Designing a minibinder against a DUF3168 domain-containing protein

How does a small protein grip a surface where greasy side chains, exposed backbone and charges of both signs lie close together? Covering a nonpolar patch releases water, but any polar group buried with it needs a new partner. That is the problem posed by our target, a DUF3168 domain-containing protein from Micromonosporaceae.

Here is the target sequence, possibly one domain of the protein: MATEYTYYSAADLTTDRLRSLVAASLAGAATSDGTVVREGLSAFAWRVDPGEEATAPTLFGFEHRVTVRFRFSSVRPDLEEHNTALMVGAVLALVDRTGADSVLLFNGEEAVLQSAGGAASFAAQWEDWQSMPEVSALMSGRQVSVLAQPLL

And here is our starting binder, 70 residues long: MEVKLITKEEAKKYRKKYKDDDDNNVEFEPVEIKGKLVGLLFIYKDAPISQAEEVSKKISKIKKEIVKLN

Predicted structure:
Amino acid sequence: MATEYTYYSAADLTTDRLRSLVAASLAGAATSDGTVVREGLSAFAWRVDPGEEATAPTLFGFEHRVTVRFRFSSVRPDLEEHNTALMVGAVLALVDRTGADSVLLFNGEEAVLQSAGGAASFAAQWEDWQSMPEVSALMSGRQVSVLAQPLL
Amino acid sequence: MEVKLITKEEAKKYRKKYKDDDDNNVEFEPVEIKGKLVGLLFIYKDAPISQAEEVSKKISKIKKEIVKLN
């Protein structure tokens, strides 16, 4: 199973606006089908339809307005740290720009980053945040705490 | 796309089985009823990431049917 992260947010963004922000943050290329692509990482972002809610936003207590899916190549572990930092950077940019409640899930299950009240909190229990220097650099000035894991 | 409702314990076994699968064909979506997590949908998909929205809509519909029956 290749690594995927899913970002759910209450941000009031259109699909086009969301994809533009993600493409800029990842320094990636938008393809004709709307996927944002860079070496070893792809992202697909959309504004959800009414009634198209995933379970996680409900359990974390925010309205599900947008989703971003990040998919990592399993055959490029040499890029994993850098691409993880770019993904985290994209999530932080969305949090900072929108102030919306949100959650980033590893494999759709484990919360590794959450935002509430416009503030991002990194999961203290997520080993990758401590073992990846490029990501640790992005955590400066951010909260680090034990996040609720209602999906585990 | 094949979809199966499984327990959390079964999901641990499925995650181990597909741990090194390179094609991103496996997804898990939690199912909640009345604020309680009752299981996960195991989703085997052969779909590019560009179809994630369509897959998510199909999953949402399946979840609603499960909730409706319980």
């Amino acid at each position: 199973m290749a690594t995927e992260y899913t970002y759910y947010s209450a941000a009031d963004l259109t699909t086009d606006r969301l994809r533009s922000l993600v493409a800029a943050s990842l320094a990636g290329a938008a393809t004709s089908d709307g996927t944002v692509v860079r070496e070893g990482l792809s992202a697909f972002a959309w504004r959800v339809d009414p009634g198209e809610e995933a379970t996680a936003p409900t359990l974390f207590g925010f309205e599900h307005r947008v989703t971003v899916r990040f998919r990592f190549s399993s055959v490029r572990p040499d890029l994993e740290e850098h691409n993880t930092a770019l993904m985290v950077g994209a999530v932080l940019a969305l949090v900072d720009r929108t102030g919306a409640d949100s959650v980033l899930l590893f494999n759709g299950e484990e919360a590794v980053l959450q935002s509430a009240g416009g503030a991002a909190s990194f999961a203290a229990q997520w080993e990758d945040w401590q073992s990846m220097p490029e990501v640790s650099a992005l955590m400066s000035g951010r909260q680090v705490s034990v996040l609720a894991q209602p999906l585990l | 796309m094949e979809v199966k409702l499984i327990t959390k314990e079964e999901a641990k076994k499925y995650r181990k089985k597909y741990k090194d699968d390179d094609d991103n064909n496996v997804e898990f979506e939690p199912v909640e009823i009345k604020g309680k997590l009752v299981g996960l949908l195991f989703i085997y998909k052969d779909a590019p990431i560009s179809q994630a929205e369509e897959v998510s809509k199909k999953i949402s519909k399946i979840k609603k049917e499960i909730v409706k029956l319980n």

None of these binders has been made or tested; all structures and outcomes are computed.

At the start, the binder's first helix and the following loop meet the target's amino terminus, its second strand passes target Thr55 and Leu151, and a later loop and second helix cover target Phe44 and Trp46. Each step alters the best design so far, which I call the template. Substitutions carry forward only when I say so.

We begin with glutamine in place of Ile49 and glycine in place of Lys63. The loop isoleucine nestles against target Thr35, Ser42, Ala43, Phe44, Arg69 and Arg71; the helical lysine hydrogen-bonds to target Thr55 and the backbone of target Glu53. The variant ranks far lower, and no reliable binding pose emerges. Glutamine may be too polar here, while glycine removes a hydrogen-bonding side chain and may loosen the helix. Either could be responsible.

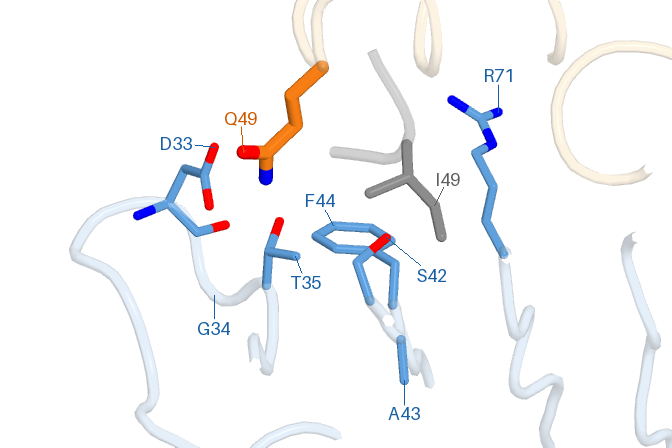
Glutamine in place of Ile49, overlaid on the template's pose near target Thr35, Phe44 and Arg71, with the old side chain gray, the new orange and target residues blue. Only one of the repeated predictions is pictured each time, with dashes for its possible hydrogen bonds; the text follows the consensus of the predictions, so the two can differ.

Next come histidine in place of Leu40 and tryptophan in place of Lys45, both in the third strand. The leucine grazes target Glu109, and the lysine sits near the like charges of target Arg69 and Arg71. The ranking hardly moves. Histidine hydrogen-bonds to Glu109 and tryptophan brushes Arg69, but packing lost elsewhere may offset any benefit.

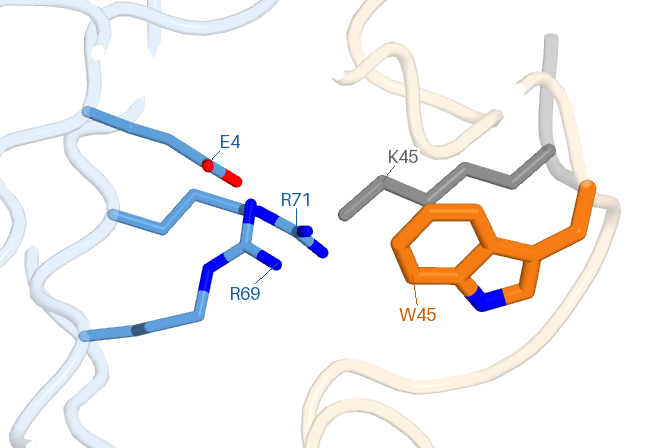
Tryptophan in place of Lys45, beside target Glu4, Arg69 and Arg71.

Now consider valine in place of Lys19, a loop residue whose backbone hydrogen-bonds to that of target Met1. Predicted binding is essentially unchanged. Valine keeps the bond, plausibly because it needs no particular side chain.

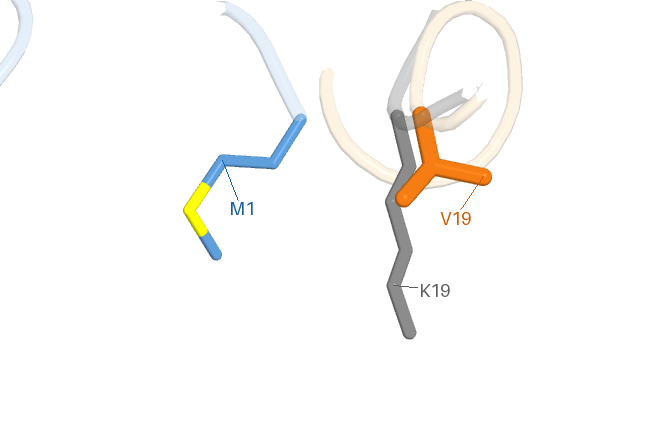
Valine in place of Lys19, beside target Met1.

The next step puts asparagine in place of Asp22, which hydrogen-bonds from that loop to target Ser74, and arginine in place of Lys45, near the target's arginines. The result is level with the template. Asparagine finds no lasting partner and arginine preserves the charge repulsion, so the Ser74 bond appears dispensable here.

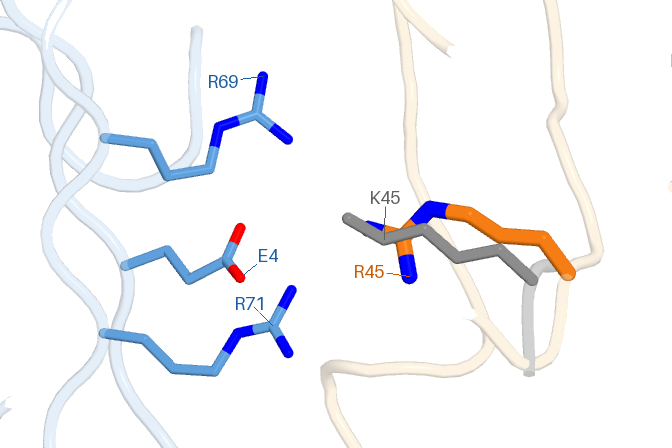
Arginine in place of Lys45, beside target Glu4, Arg69 and Arg71.

Then we have arginine in place of Glu29 and alanine in place of Ser56. The second-strand glutamate hydrogen-bonds to the backbone of target Thr55, the helical serine to target Glu52. This pair is computed to be strongly unfavorable, with no dependable pose. Arginine cannot replace glutamate as a hydrogen-bond acceptor, and alanine lacks the hydroxyl, so either loss might matter.

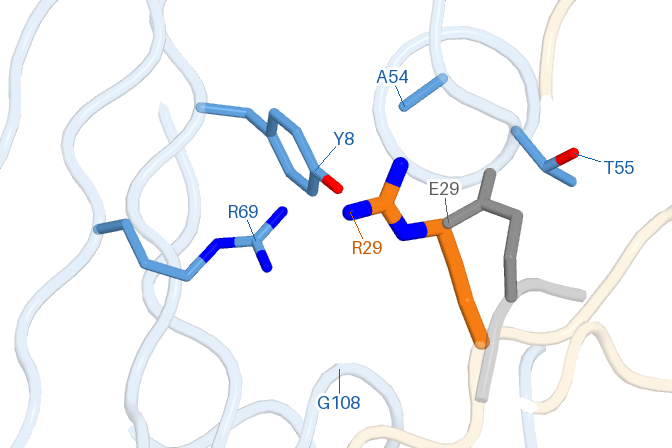
Arginine in place of Glu29, overlaid on the template's pose near target Ala54 and Thr55.

In the second strand, take tyrosine in place of Phe28 and threonine in place of Val31. The old residues only skim target Met1 and Thr55, respectively. The design ranks higher and becomes the template. Tyrosine rests against target Glu109 and Leu151, while threonine still just skims Thr55. Elsewhere, binder Pro30 gains contact with target Pro150, and binder Lys45 no longer crowds the arginines. A ring with a polar tip may suit this mixed surface, though neither substitution is tried alone.

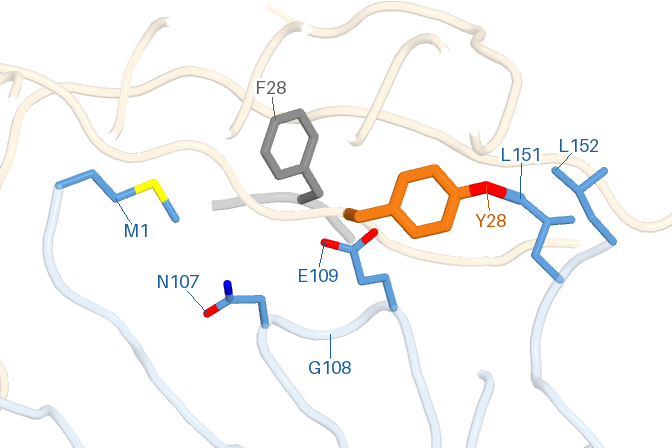
Tyrosine in place of Phe28, with target Met1, Glu109 and Leu151.

On the second helix we try asparagine in place of Ser60 and methionine in place of Lys63. Serine touches target Glu53 and hydrogen-bonds to its backbone; lysine bonds to target Thr55. The variant is predicted to bind much more weakly and cannot be placed with confidence. Methionine cannot donate lysine's bond, and asparagine may overreach, but their effects are entangled.

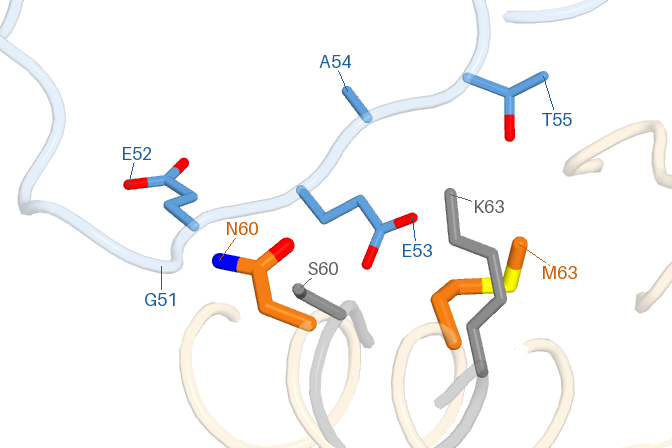
Asparagine in place of Ser60 and methionine in place of Lys63, overlaid on the template's pose near target Glu53 and Thr55.

What about isoleucine in place of Ala52, which lies against target Trp46 and Arg69 from the same helix? It underperforms badly in silico, leaving no convincing pose. The likely reading is that a methyl group fits here and a larger, branched side chain does not.

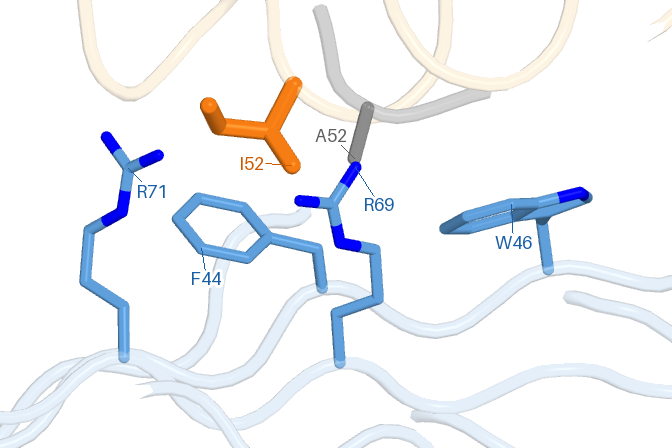
Isoleucine in place of Ala52, with target Phe44, Trp46 and Arg69.

Next are tryptophan in place of Pro48 and lysine in place of Ser56. The loop proline brushes target Arg71, and the serine now lightly touches target Trp46, Glu52 and Arg69. The design ranks far lower, and its placement is uncertain. Both variants at position 56 fare poorly, perhaps because a small hydroxyl suits it, but each includes another substitution, and losing proline could reshape the loop.

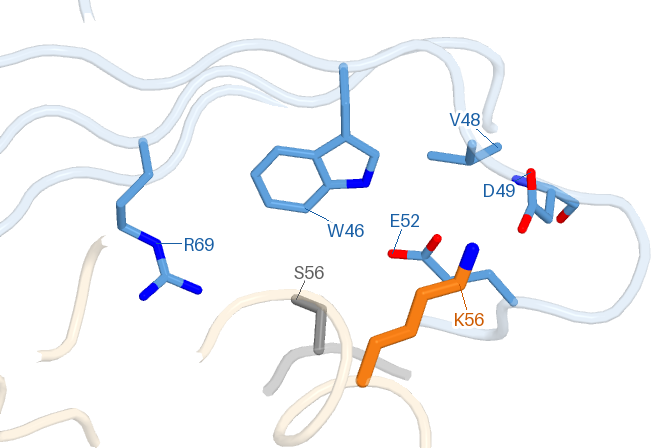
Lysine in place of Ser56, overlaid on the template's pose near target Trp46, Glu52 and Arg69.

Now we put tryptophan in place of the binder's Glu53 and serine in place of Lys63. The glutamate leans on target Trp46, near acidic Asp49 and Glu52; the lysine bonds to target Thr55. The modelled interface deteriorates sharply. The binder shifts, with tryptophan hydrogen-bonding to target Thr35 and touching Phe44 and Arg69. Serine has no steady partner, and binder Glu29 and Pro30 lose their bonds to Thr55. The new contacts apparently cannot replace that anchorage.

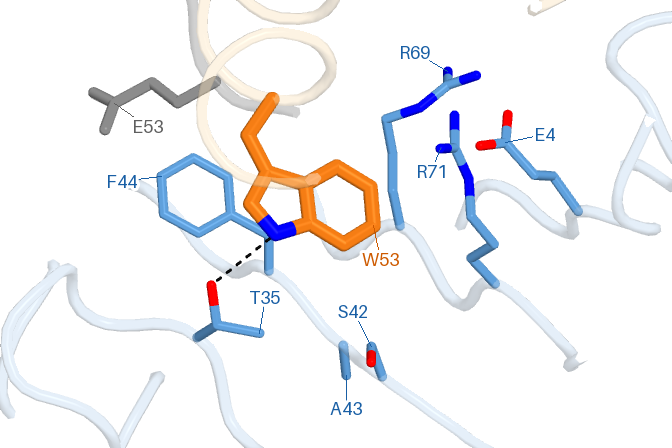
Tryptophan in place of binder Glu53, with the old binder overlaid on the new pose near target Thr35, Phe44 and Arg69.

In the third strand comes phenylalanine in place of Leu37, which contacts target Leu59 and Leu151. The effect is computed to be about neutral. The ring keeps Leu59 but loses Leu151, suggesting some latitude in hydrophobic shape.

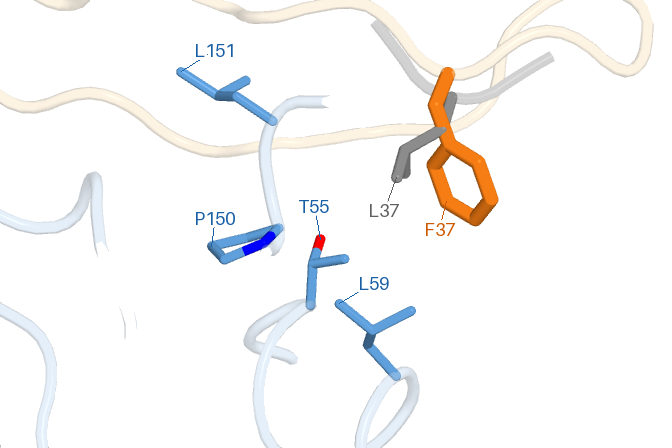
Phenylalanine in place of Leu37, with target Leu59 and Leu151.

The following step combines tryptophan in place of Tyr18, which grazes target Met1 from the first helix, with isoleucine in place of Ala52, against target Trp46 and Arg69. Predicted binding is far weaker, without a trustworthy pose. Isoleucine does comparable damage alone, so we learn little about the tryptophan.

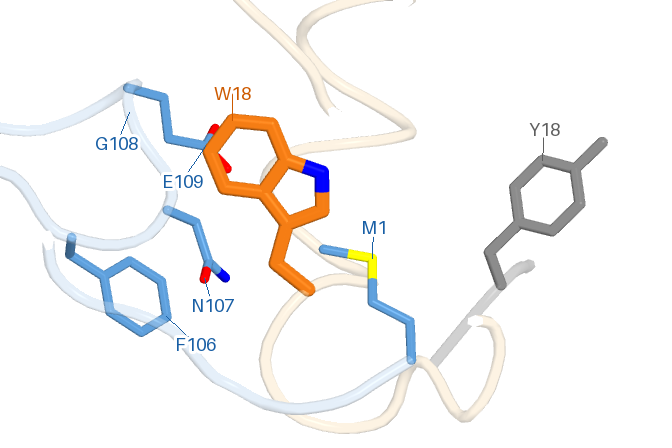
Tryptophan in place of Tyr18, overlaid on the template's pose near target Met1 and Glu109.

Consider glutamate in place of Val38, a third-strand residue in marginal contact with target Leu151. This ranks far lower, with no settled pose. So slight a contact does not explain the result; perhaps exchanging a strand-favoring hydrophobe for a charge disturbs the binder's fold.

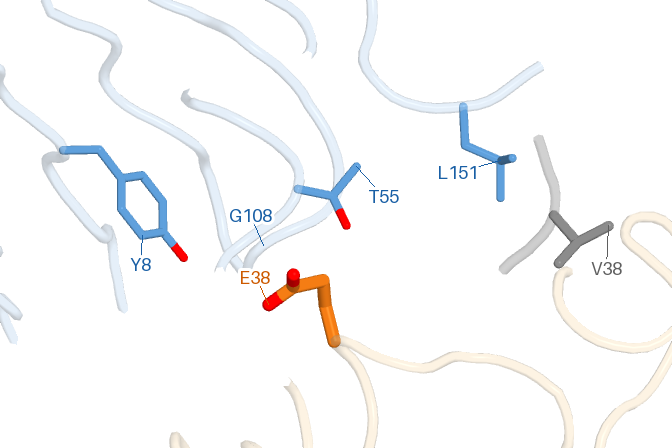
Glutamate in place of Val38, overlaid on the template's pose near target Thr55 and Leu151.

One position along, we put asparagine in place of Gly39, which has no persistent target contact. The modelled interface improves greatly, and this becomes the template. Asparagine settles against target Leu151. Farther away, binder Tyr18 gains packing with target Met1 and binder Asp22 engages target Ala2, although binder Arg15 loses its salt bridge to target Glu109. The added side chain may fill a gap and steady the strand.

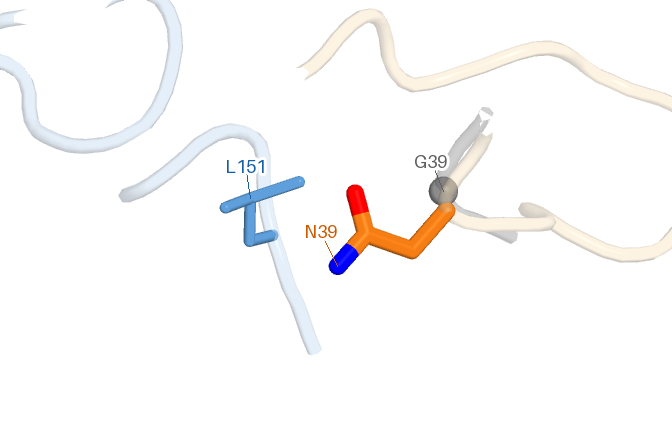
Asparagine in place of Gly39, beside target Leu151.

Next we take tyrosine in place of Ser50 and tryptophan in place of the binder's Glu53. The loop serine hydrogen-bonds to target Asp33 and touches Phe44; the glutamate rests on target Trp46. The pair underperforms by a wide margin in silico. Both rings reach Phe44 and tryptophan keeps Trp46, but the Asp33 bond disappears, as do contacts with target Met1. Extra bulk here may unseat distant parts of the interface.

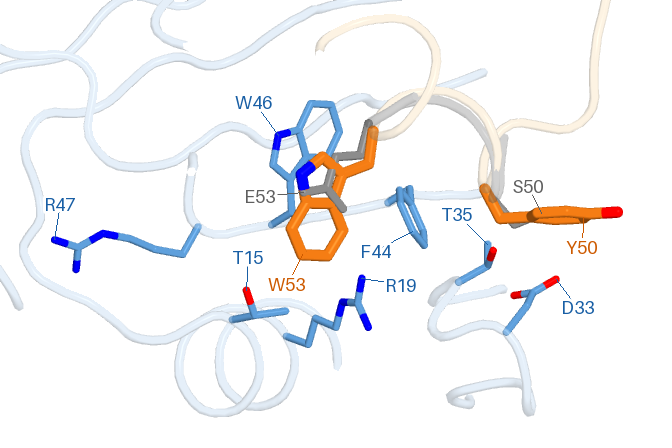
Tryptophan in place of binder Glu53 and tyrosine in place of Ser50, with target Asp33, Phe44 and Trp46.

Then come tyrosine in place of Arg15, which meets target Met1 from the first helix, and histidine in place of Glu29, which hydrogen-bonds to the backbone and side chain of target Thr55. The combination is computed to be highly unfavorable. Tyrosine retains Met1, but histidine merely brushes Thr55. The lost bonds are the likelier cause, though this step cannot establish that.

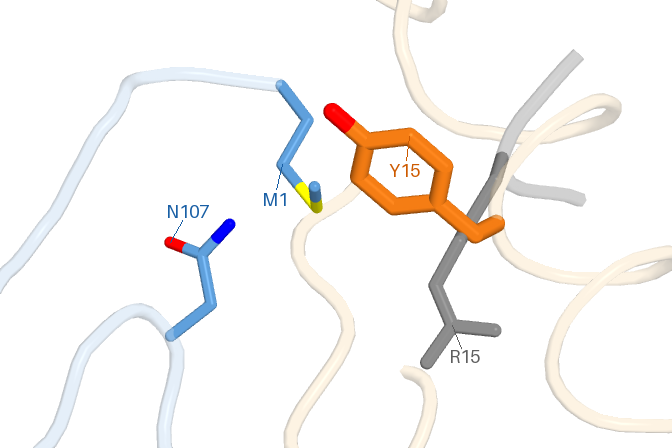
Tyrosine in place of Arg15, with the old binder overlaid on the new pose near target Met1 and Asn107.

Now try lysine in place of Glu32, a second-strand residue with no stable target contact. It ranks far lower. Lysine finds no partner either, yet contacts with target Met1 and Ala2 are lost elsewhere. Direct contacts offer no explanation; the charge reversal might act within the binder.

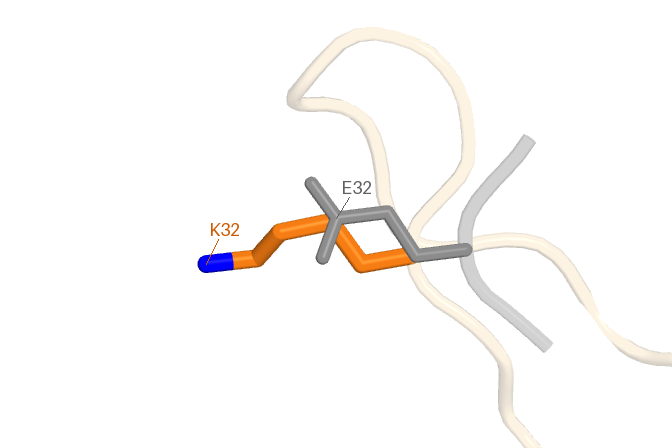
Lysine in place of Glu32, with no target residue near enough to draw.

Another step places leucine in place of Pro30 and glycine in place of Asn39. Both old residues touch target Leu151; proline also meets target Pro150 and bonds through its backbone to Thr55. The variant is predicted to bind far more weakly. Leucine keeps that bond and Leu151 but trades Pro150 for packing against Thr55, while glycine loses contact. Undoing the favorable asparagine could alone explain the fall.

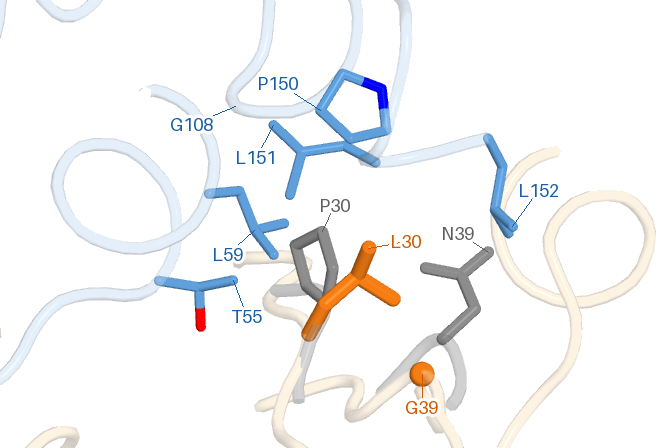
Leucine in place of Pro30 and glycine in place of Asn39, with target Thr55, Pro150 and Leu151.

We turn to asparagine in place of Glu29 with leucine in place of Pro30, altering neighbors that both hydrogen-bond to target Thr55. The modelled interface deteriorates severely, and no pose is credible. Shorter, neutral asparagine may miss glutamate's bonds, or the strand may need proline's shape.

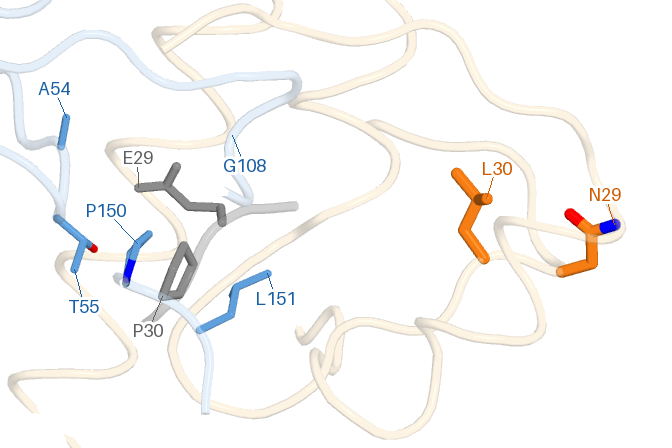
Leucine in place of Pro30 and asparagine in place of Glu29, overlaid on the template's pose near target Thr55, Pro150 and Leu151.

The best design therefore carries tyrosine in place of Phe28, threonine in place of Val31 and asparagine in place of Gly39. It ranks far higher than the start, with a confidently predicted interface.

Its sequence is: MEVKLITKEEAKKYRKKYKDDDDNNVEYEPTEIKGKLVNLLFIYKDAPISQAEEVSKKISKIKKEIVKLN

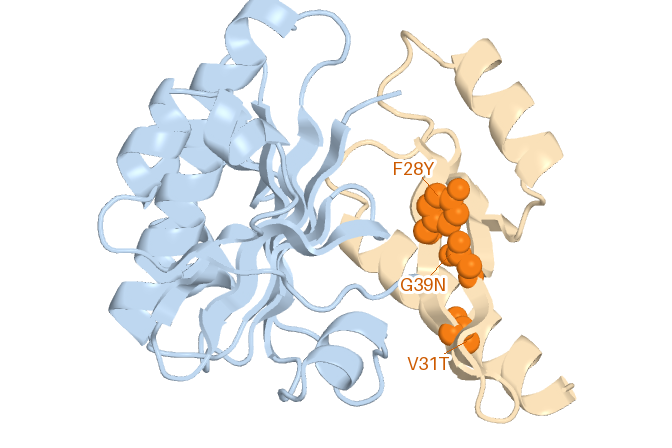
The whole final complex, with the target pale blue, the binder pale orange and side chains that differ from the start as orange spheres.

So what does this target want? The predictions favor a sheet fitted against target Glu109, Pro150 and Leu151. Asparagine at binder position 39 has the clearest support, while Tyr28 and Thr31 are supported as a pair. Binder position 37 accepts leucine or phenylalanine against target Leu59. The predictions also favor hydrogen bonds to target Thr55 from binder Glu29, Lys63 and the Pro30 backbone, although that evidence comes entirely from paired substitutions.

Around target Phe44 and Trp46, the favored binder offers hydrophobic Ile49, a small Ser50 bonded to target Asp33, and compact Ala52, of which only the alanine is probed alone. At the target's amino terminus, binder Tyr18 and the following loop supply packing and backbone bonds, with some side-chain freedom at position 19.

The predictions argue against branched bulk at binder position 52, large rings at 50 and 53 together, a negative charge at 38 and a charge reversal at 32. Those last two positions make little or no contact with the target, so a residue's absence from the interface does not make it free to change.